Editing a nanobody against 14-3-3-like protein GF14 iota

The target is 14-3-3-like protein GF14 iota isoform X1, from Camelina sativa.

Target sequence: MSSSGSDKERETFVYMTKLSEQAERYDEMVETMKKVARVNSELTVEERNRLSVGYKNVIRARRASWKIMSSIKQNEECKGNESNVKHIKGYRQKVEDELANICQDILKPH

Starting nanobody, numbered sequentially along the chain, as is the target: QVQLVESGGGLVQAEGSLRLSCLVSGDPVDPLFIGWYRQAPGKQREFVARILDNGKIEYADSVRGRFTISKDNSKKTLYLQMGSLQPEDTAVYYCRLVGWLPYWGQGTQVTVSS

Folding the sequences together gives this model.
């Protein structure tokens, strides 16, 4: 059965998510999978699983960043470096905001 | 799935004390922190206190020394002991858990009368 033009575009996006995953570019992986959903609103089981994998990796990276920032903050507090502590708090808050935005994406209707 | 249910809010006189509770149901996977936020009418929701995954406690400057956060893991309950309450502490207090996903409770009203 021959593909329509939108099927070929969709297949290209699916291939690009696989490349993004191999390159460990998970933010791009998730965004490209969203493009797949926009071409056709119904995702296959494999596609839903891949989107889930993408989101898990995006969240994992932000969680790791958050934990690193918290550890660095504690070290700078012990040293009395108040200016650095303020900078670290700001950066950690940016990561917290990113986590919140990612979770809003997950909860949106498909 | 995780649910957070706050209780213990109410009306209290200035300089009074109040203890809030937050019951955590479900299994929050790998929590980063659990804590309290509050929102006064017409203001943005603001951080109050939290306990990090390594047990370290953080307080907002406005409540340090007056409020004490604690938890009882056997009861799956987070507490906020609020002392020396002032009218400025009047707000809806929310429990927040950030695990793999972030969760909010529905809030409990605290009103401090002068």
């Amino acid at each position: 059965m021959s593909s329509s033009g939108s099927d070929k575009e969709r297949e290209t996006f699916v291939y690009m998510t696989k490349l993004s995953e191999q390159a460990e570019r998970y933010d791009e992986m998730v965004e490209t999978m969203k493009k797949v959903a926009r071409v056709n609103s119904e995702l296959t089981v494999e596609e839903r699983n891949r989107l889930s994998v993408g989101y898990k990796n995006v969240i994992r990276a932000r969680r790791a960043s958050w934990k690193i920032m918290s550890s660095i903050k504690q070290n700078e507090e012990c040293k009395g470096n108040e200016s650095n502590v303020k900078h670290i708090k700001g950066y950690r808050q940016k990561v917290e905001d990113e986590l919140a935005n990612i979770c809003q994406d997950i909860l949106k209707p498909h | 799935q995780v649910q957070l249910v706050e209780s213990g809010g109410g009306l209290v006189q200035a300089e009074g004390s109040l203890r809030l509770s937050c019951l955590v149901s479900g299994d929050p996977v790998d929590p980063l922190f659990i804590g309290w936020y509050r929102q006064a009418p017409g203001k943005q929701r603001e951080f109050v206190a939290r306990i990090l995954d390594n047990g370290k406690i953080e307080y907002a400057d406005s409540v340090r020394g007056r409020f004490t956060i604690s938890k009882d893991n056997s009861k799956k309950t987070l507490y906020l002991q609020m002392g020396s309450l002032q009218p400025e502490d009047t707000a809806v207090y929310y429990c927040r858990l950030v695990g793999w996903l972030p969760y909010w409770g529905q809030g409990t009203q605290v009103t401090v009368s002068s």

All structures and outcomes described here are predictions from a model, and none comes from an experiment.

Trial 1 makes L32Y in CDR1 and R96L in CDR3, two of the nanobody's binding loops. The variant is predicted to bind far worse than the starting design. Binder L32 originally rests against target R63, W66 and K67, while binder R96 only grazes target A100. The variant has no reliable placement on the target, so its contacts cannot be read. Tyrosine may be too bulky for the leucine's site, but either edit could be responsible.

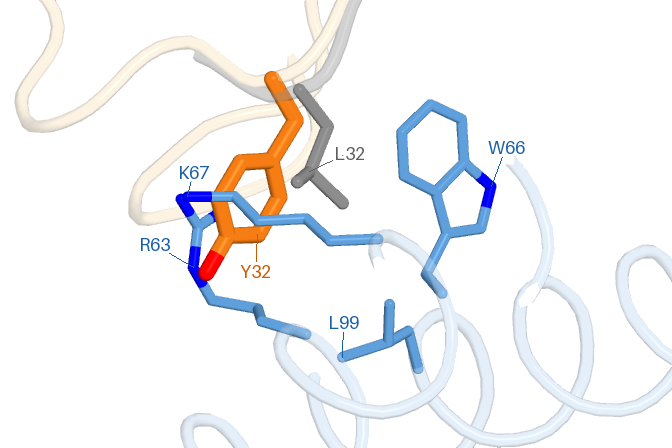
L32Y, overlaid on the earlier pose, with the old side chain in gray, the new one in orange and target R63, W66, K67 and L99 in blue. The close-ups each come from a single predicted structure, whose polar contacts are dashed; a bond that most other predictions lack is treated as absent in the text.

Trial 2 pairs L32V with E58Y in CDR2, and the modelled interface deteriorates sharply. Valine has less reach than leucine, and tyrosine lacks the negative charge that lets binder E58 form salt bridges with target K73 and R92. Either loss might explain why no dependable binding arrangement emerges. The starting design remains the current lead.

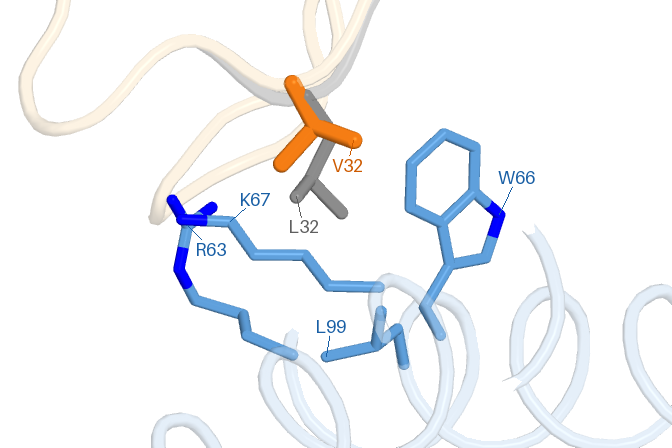
L32V, overlaid on the earlier pose, with target R63, W66, K67 and L99.

Trial 3 tests G99V alone in CDR3, an edit predicted to be severely damaging. Binder G99 hydrogen-bonds to target R63 through its backbone, whereas the valine variant cannot be placed with confidence. Glycine fits tight spaces and adopts backbone angles that a branched residue resists, so the loop probably needs its small size or its flexibility.

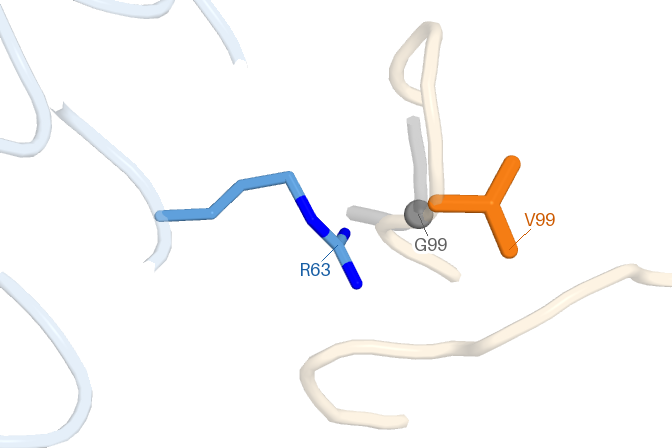
G99V beside target R63.

Trial 4 combines K56R in CDR2 with V98L in CDR3, and the design is predicted to bind better. Binder K56 forms a salt bridge with target E77, and the arginine replacing it lies against target Q74. Binder V98 has no consistent contact, while the longer leucine just reaches target L99. Elsewhere, binder D30 stops packing against target R63. Extra reach with unchanged chemical character may help, though these modest changes do not clearly explain the gain. Both edits enter the current lead.

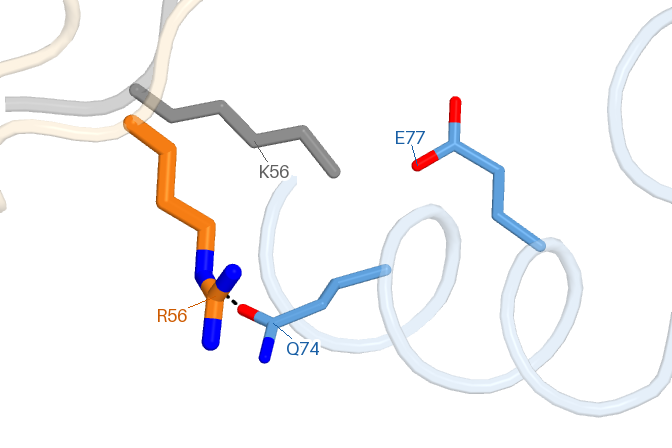
K56R with target Q74 and E77.

Trial 5 introduces F33T in CDR1. The modelled interface deteriorates greatly. In the current lead, binder F33 packs against target W66, and with threonine the nanobody's position becomes uncertain. A small polar side chain presumably cannot replace the broad nonpolar surface that phenylalanine offers the tryptophan.

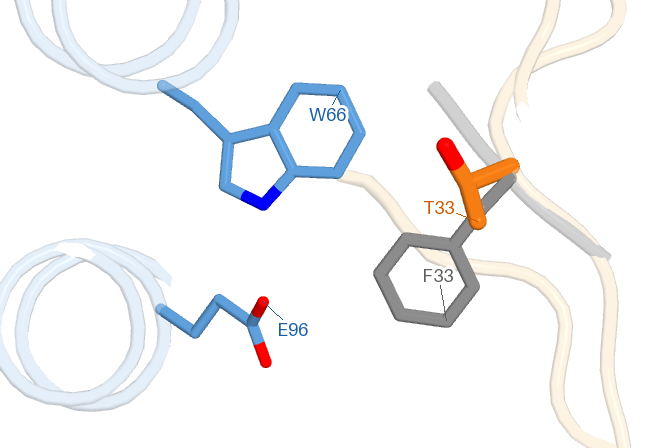
F33T, superimposed on the earlier pose, with target W66 and E96.

Trial 6 makes F33L together with R50G in CDR2, a pair predicted to be highly damaging. Leucine keeps the contact with target W66. Binder R50, although close to the like-charged target R92, forms a salt bridge with target E96; glycine holds no lasting contact, and the nanobody shifts on the target. Losing that bridge may outweigh any relief from repulsion, but the missing aromatic ring could also matter.

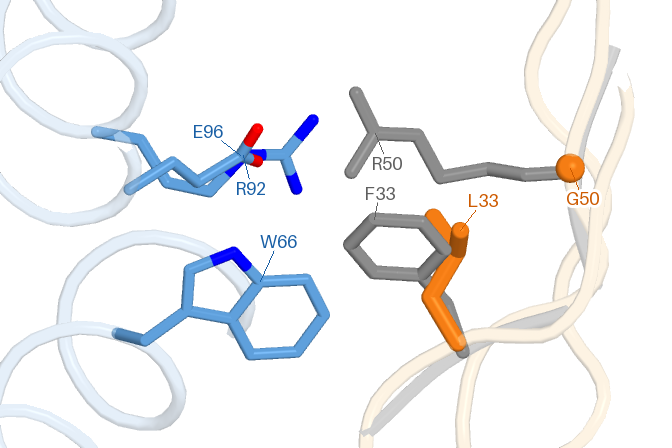
F33L and R50G with target W66, R92 and E96.

Trial 7 puts two aromatic residues into CDR2 with R50Y and E58W. The result is predicted to bind much worse. The edits remove the charges that pair with target E96, K73 and R92, and no trustworthy pose remains. This charged patch seems to need complementary charges more than added bulk.

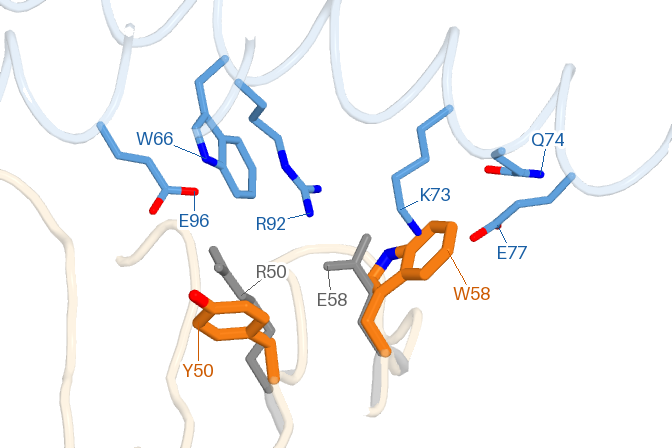
R50Y and E58W, overlaid on the earlier pose, with target residues including K73, R92 and E96.

Trial 8 brings N54Y in CDR2 and L101N in CDR3, and the modelled interface deteriorates severely. Binder N54 only brushes target Q74, while binder L101 sits against target C103. The variant's placement is too uncertain to show new contacts. Crowding by the tyrosine and a polar group at a nonpolar contact are both possible causes.

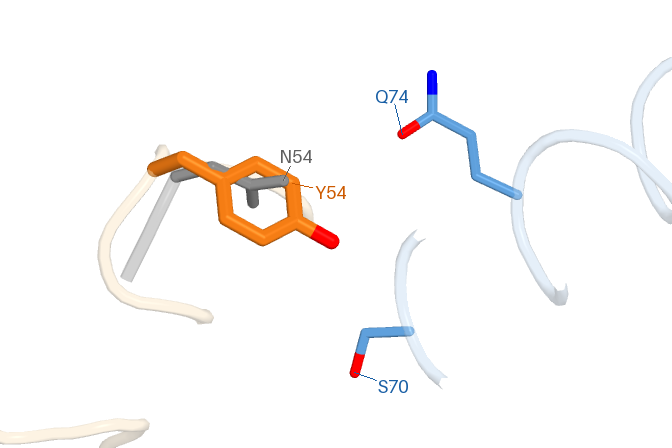
N54Y, superimposed on the earlier pose, with target S70 and Q74.

Trial 9 joins L32Y to D53E in CDR2, giving a design predicted to bind far worse. Binder D53 forms a salt bridge with target K67, and glutamate keeps that charge on a longer arm, yet no convincing complex results. Both variants carrying L32Y fare badly, which casts suspicion on the tyrosine without isolating it.

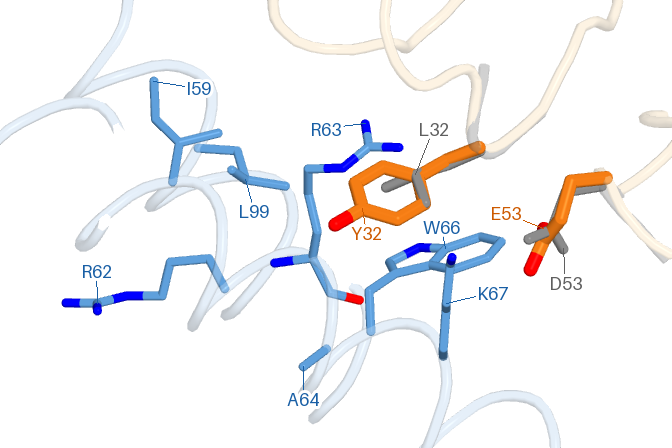
L32Y and D53E, overlaid on the earlier pose, with target residues including R63, W66 and K67.

Trial 10 makes the single CDR3 edit P102E, and the modelled interface improves. Glutamate packs against target C103, as proline does. The gains appear elsewhere, around target E96: binder F33 now packs against it, binder Y37 hydrogen-bonds to it, and binder R96 forms a salt bridge with it. Removing proline's rigid ring may let the loop and its neighbours settle more favorably, so it pays to look beyond the edited residue. P102E joins K56R and V98L in the current lead.

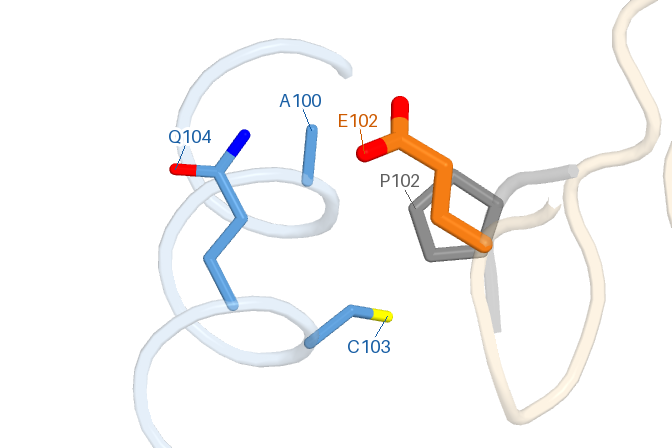
P102E with target A100, C103 and Q104.

Trial 11 tests G99Y in CDR3. It is predicted to be very damaging. Tyrosine keeps the backbone hydrogen bond to target R63, binder D30 gains a salt bridge with target K67, and binder L101 gains packing against target C103. However, binder F33 and Y37 lose their contacts with target E96, and binder L98 no longer presses on target L99. The large ring appears to disturb the surrounding fit by more than the new contacts repay.

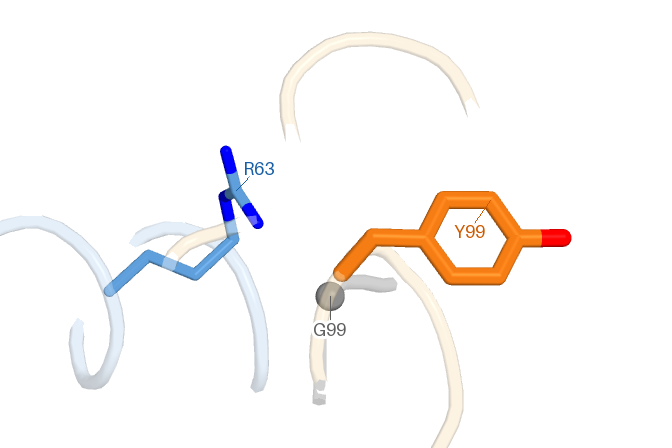
G99Y beside target R63.

Trial 12 combines L52F in CDR2 with L101P in CDR3, and the variant is predicted to bind much worse. Binder L52 lies against target W66, while binder L101 makes only glancing contact with target C103. After the edits, the binding geometry is unresolved. Phenylalanine might crowd the tryptophan, or proline might distort the loop.

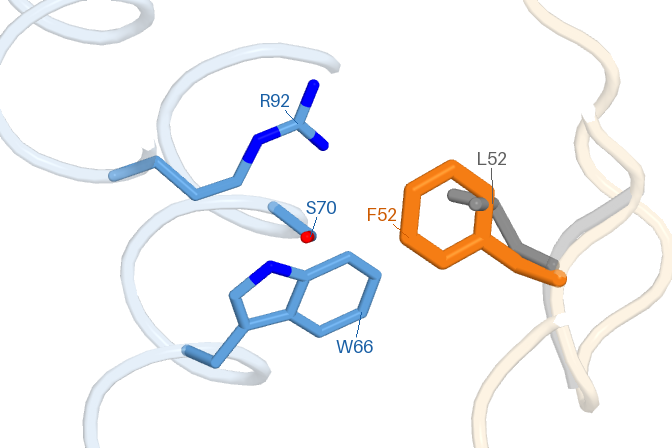
L52F, overlaid on the earlier pose, with target W66, S70 and R92.

Trial 13 makes D53Y in CDR2 and L101G in CDR3. Together they are predicted to be advantageous. Binder position 53 trades its salt bridge with target K67 for packing against both W66 and K67, and glycine at 101 skims target C103 much as leucine does. Binder Y37 loses its hydrogen bond to target E96, binder G99 its bond to target R63, and binder E102 its packing against target C103.

An aromatic ring suits both tryptophan and the hydrocarbon stem of lysine, which may outweigh those losses, though a more flexible CDR3 could contribute too. Both edits are carried into the current lead.

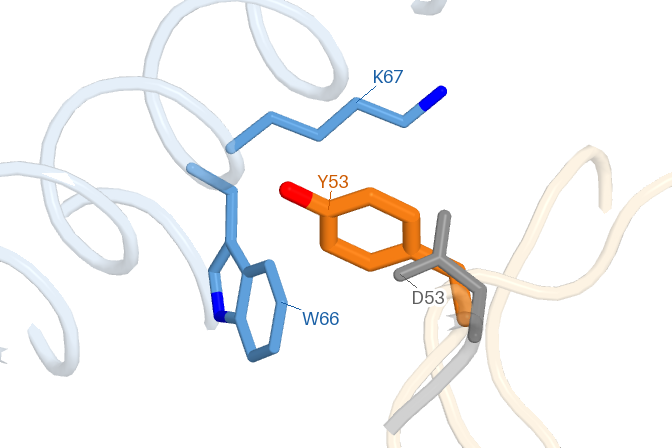
D53Y with target W66 and K67.

Trial 14 applies L32G in CDR1, and the modelled interface deteriorates drastically. The side chain that lies across target R63, W66 and K67 is gone, and the nanobody has no well-defined placement. Because this edit stands alone, it gives the clearest sign so far that the leucine helps anchor the complex.

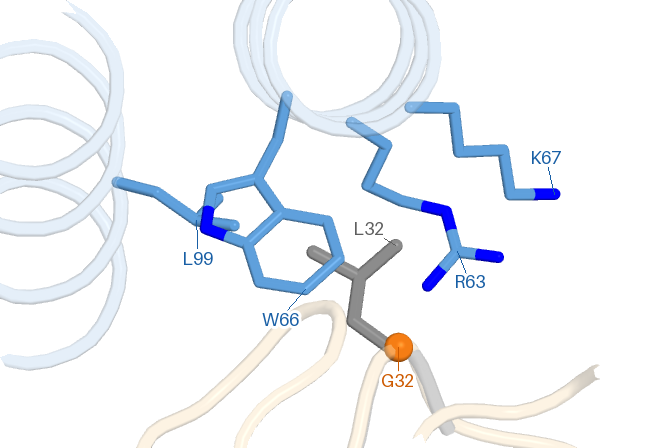
L32G, superimposed on the earlier pose, with target R63, W66, K67 and L99.

Trial 15 changes neighbouring CDR3 residues with W100D and G101L. This design is predicted to bind worse. Binder W100 spreads over target I59, R60 and R63, whereas aspartate offers a salt bridge with R63. The restored leucine at 101 meets target I106. The likely cost is the tryptophan's broad packing, which a charge pair may not replace, although the two edits are not separated here.

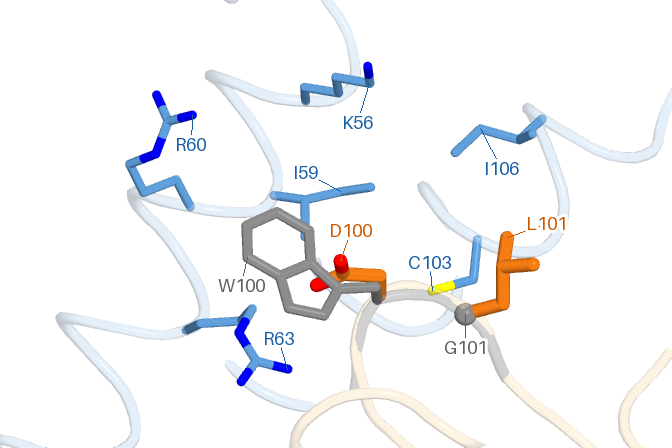
W100D and G101L with target residues including I59, R60, R63 and I106.

Trial 16 pairs D30L in CDR1 with R96Y in CDR3, and the modelled interface deteriorates. Binder position 30 keeps its backbone hydrogen bond to target R63 but loses the salt bridge. Binder position 96 gives up its salt bridge with target E96 for a faint touch on target A100. Binder Y37 regains its hydrogen bond to target E96, apparently too little to offset the lost charge pairing.

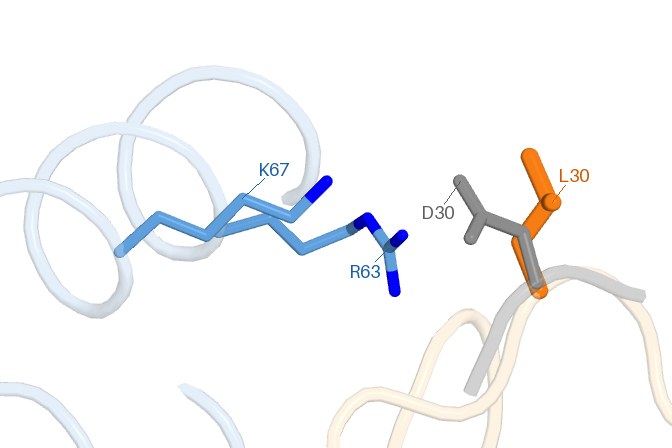
D30L with target R63 and K67.

Trial 17 tries G99Y on the current lead, which now carries Y53 and G101. The edit is again predicted to be severely damaging. Here binder G99 only lightly contacts target I59, R63 and L99. Tyrosine restores the backbone hydrogen bond to target R63, but binder E102 loses a hydrogen bond to target Q104. With trials 3 and 11, this suggests that glycine matters for the loop's fit more than for that backbone bond.

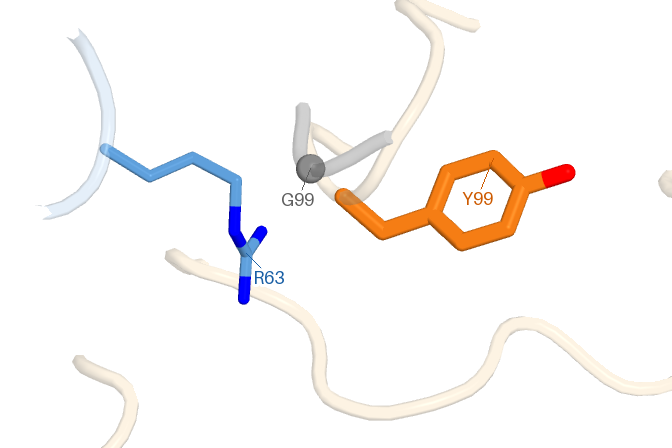
G99Y next to target R63.

Trial 18 makes L32Q in CDR1 and G99D in CDR3, and the variant is predicted to bind far worse. Glutamine retains the leucine's packing partners and adds hydrogen bonds to target R63, including to its backbone. Binder D99 bonds to that arginine through its own backbone, and binder Y37 recovers its bond to target E96. These contacts do not explain the outcome. Burying polar groups or restricting the loop may carry a hidden cost.

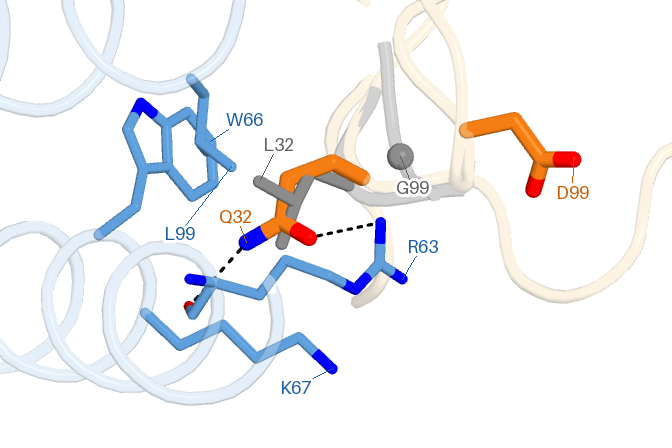
L32Q and G99D with target R63, W66, K67 and L99.

The best design overall is the lead from trial 13, carrying D53Y, K56R, V98L, L101G and P102E. It is predicted to bind far better than the starting nanobody, and its interface is modelled with confidence.

Final sequence: QVQLVESGGGLVQAEGSLRLSCLVSGDPVDPLFIGWYRQAPGKQREFVARILYNGRIEYADSVRGRFTISKDNSKKTLYLQMGSLQPEDTAVYYCRLLGWGEYWGQGTQVTVSS

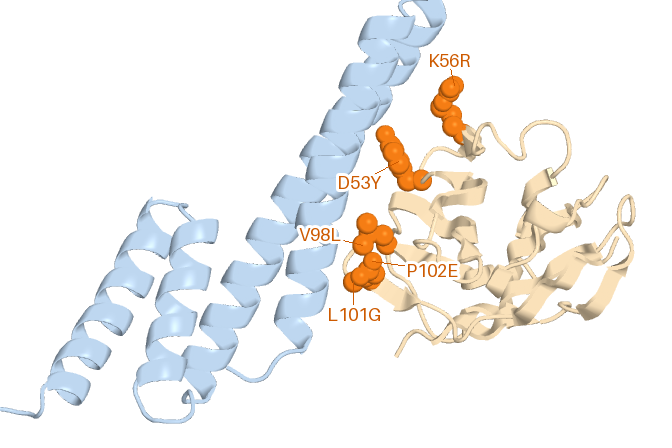
The whole final complex, with the target in pale blue, the binder in pale orange and the side chains that differ from the start as orange spheres.

The predictions favor a binder that covers target W66 and its neighbours with nonpolar and aromatic side chains. Binder L32, F33, L52 and Y53 gather around that tryptophan, with L32 also reaching target R63 and K67, and Y53 reaching K67. In CDR3, W100 covers target I59, R60 and R63, while L98 rests against target E96, L99 and A100.

Around this packing, the predictions favor complementary charges. Acidic binder D30 pairs with target R63, and binder E58 with target K73 and R92. Basic binder R50 and R96 pair with target E96, and in the final model binder R56 bridges to target E77 while lying against Q74. At binder position 102, glutamate is preferred to proline, and it ends up packing against target A100 and hydrogen-bonding to Q104.

The predictions argue most directly against replacing binder G99 with a bulkier residue or stripping the nonpolar side chains from L32 and F33. Paired edits also caution against giving up W100 or the charges at binder positions 30, 50, 58 and 96. Added hydrogen bonds or salt bridges do not by themselves mean better predicted binding, and the favored designs keep the central packing intact with glycine at binder position 99.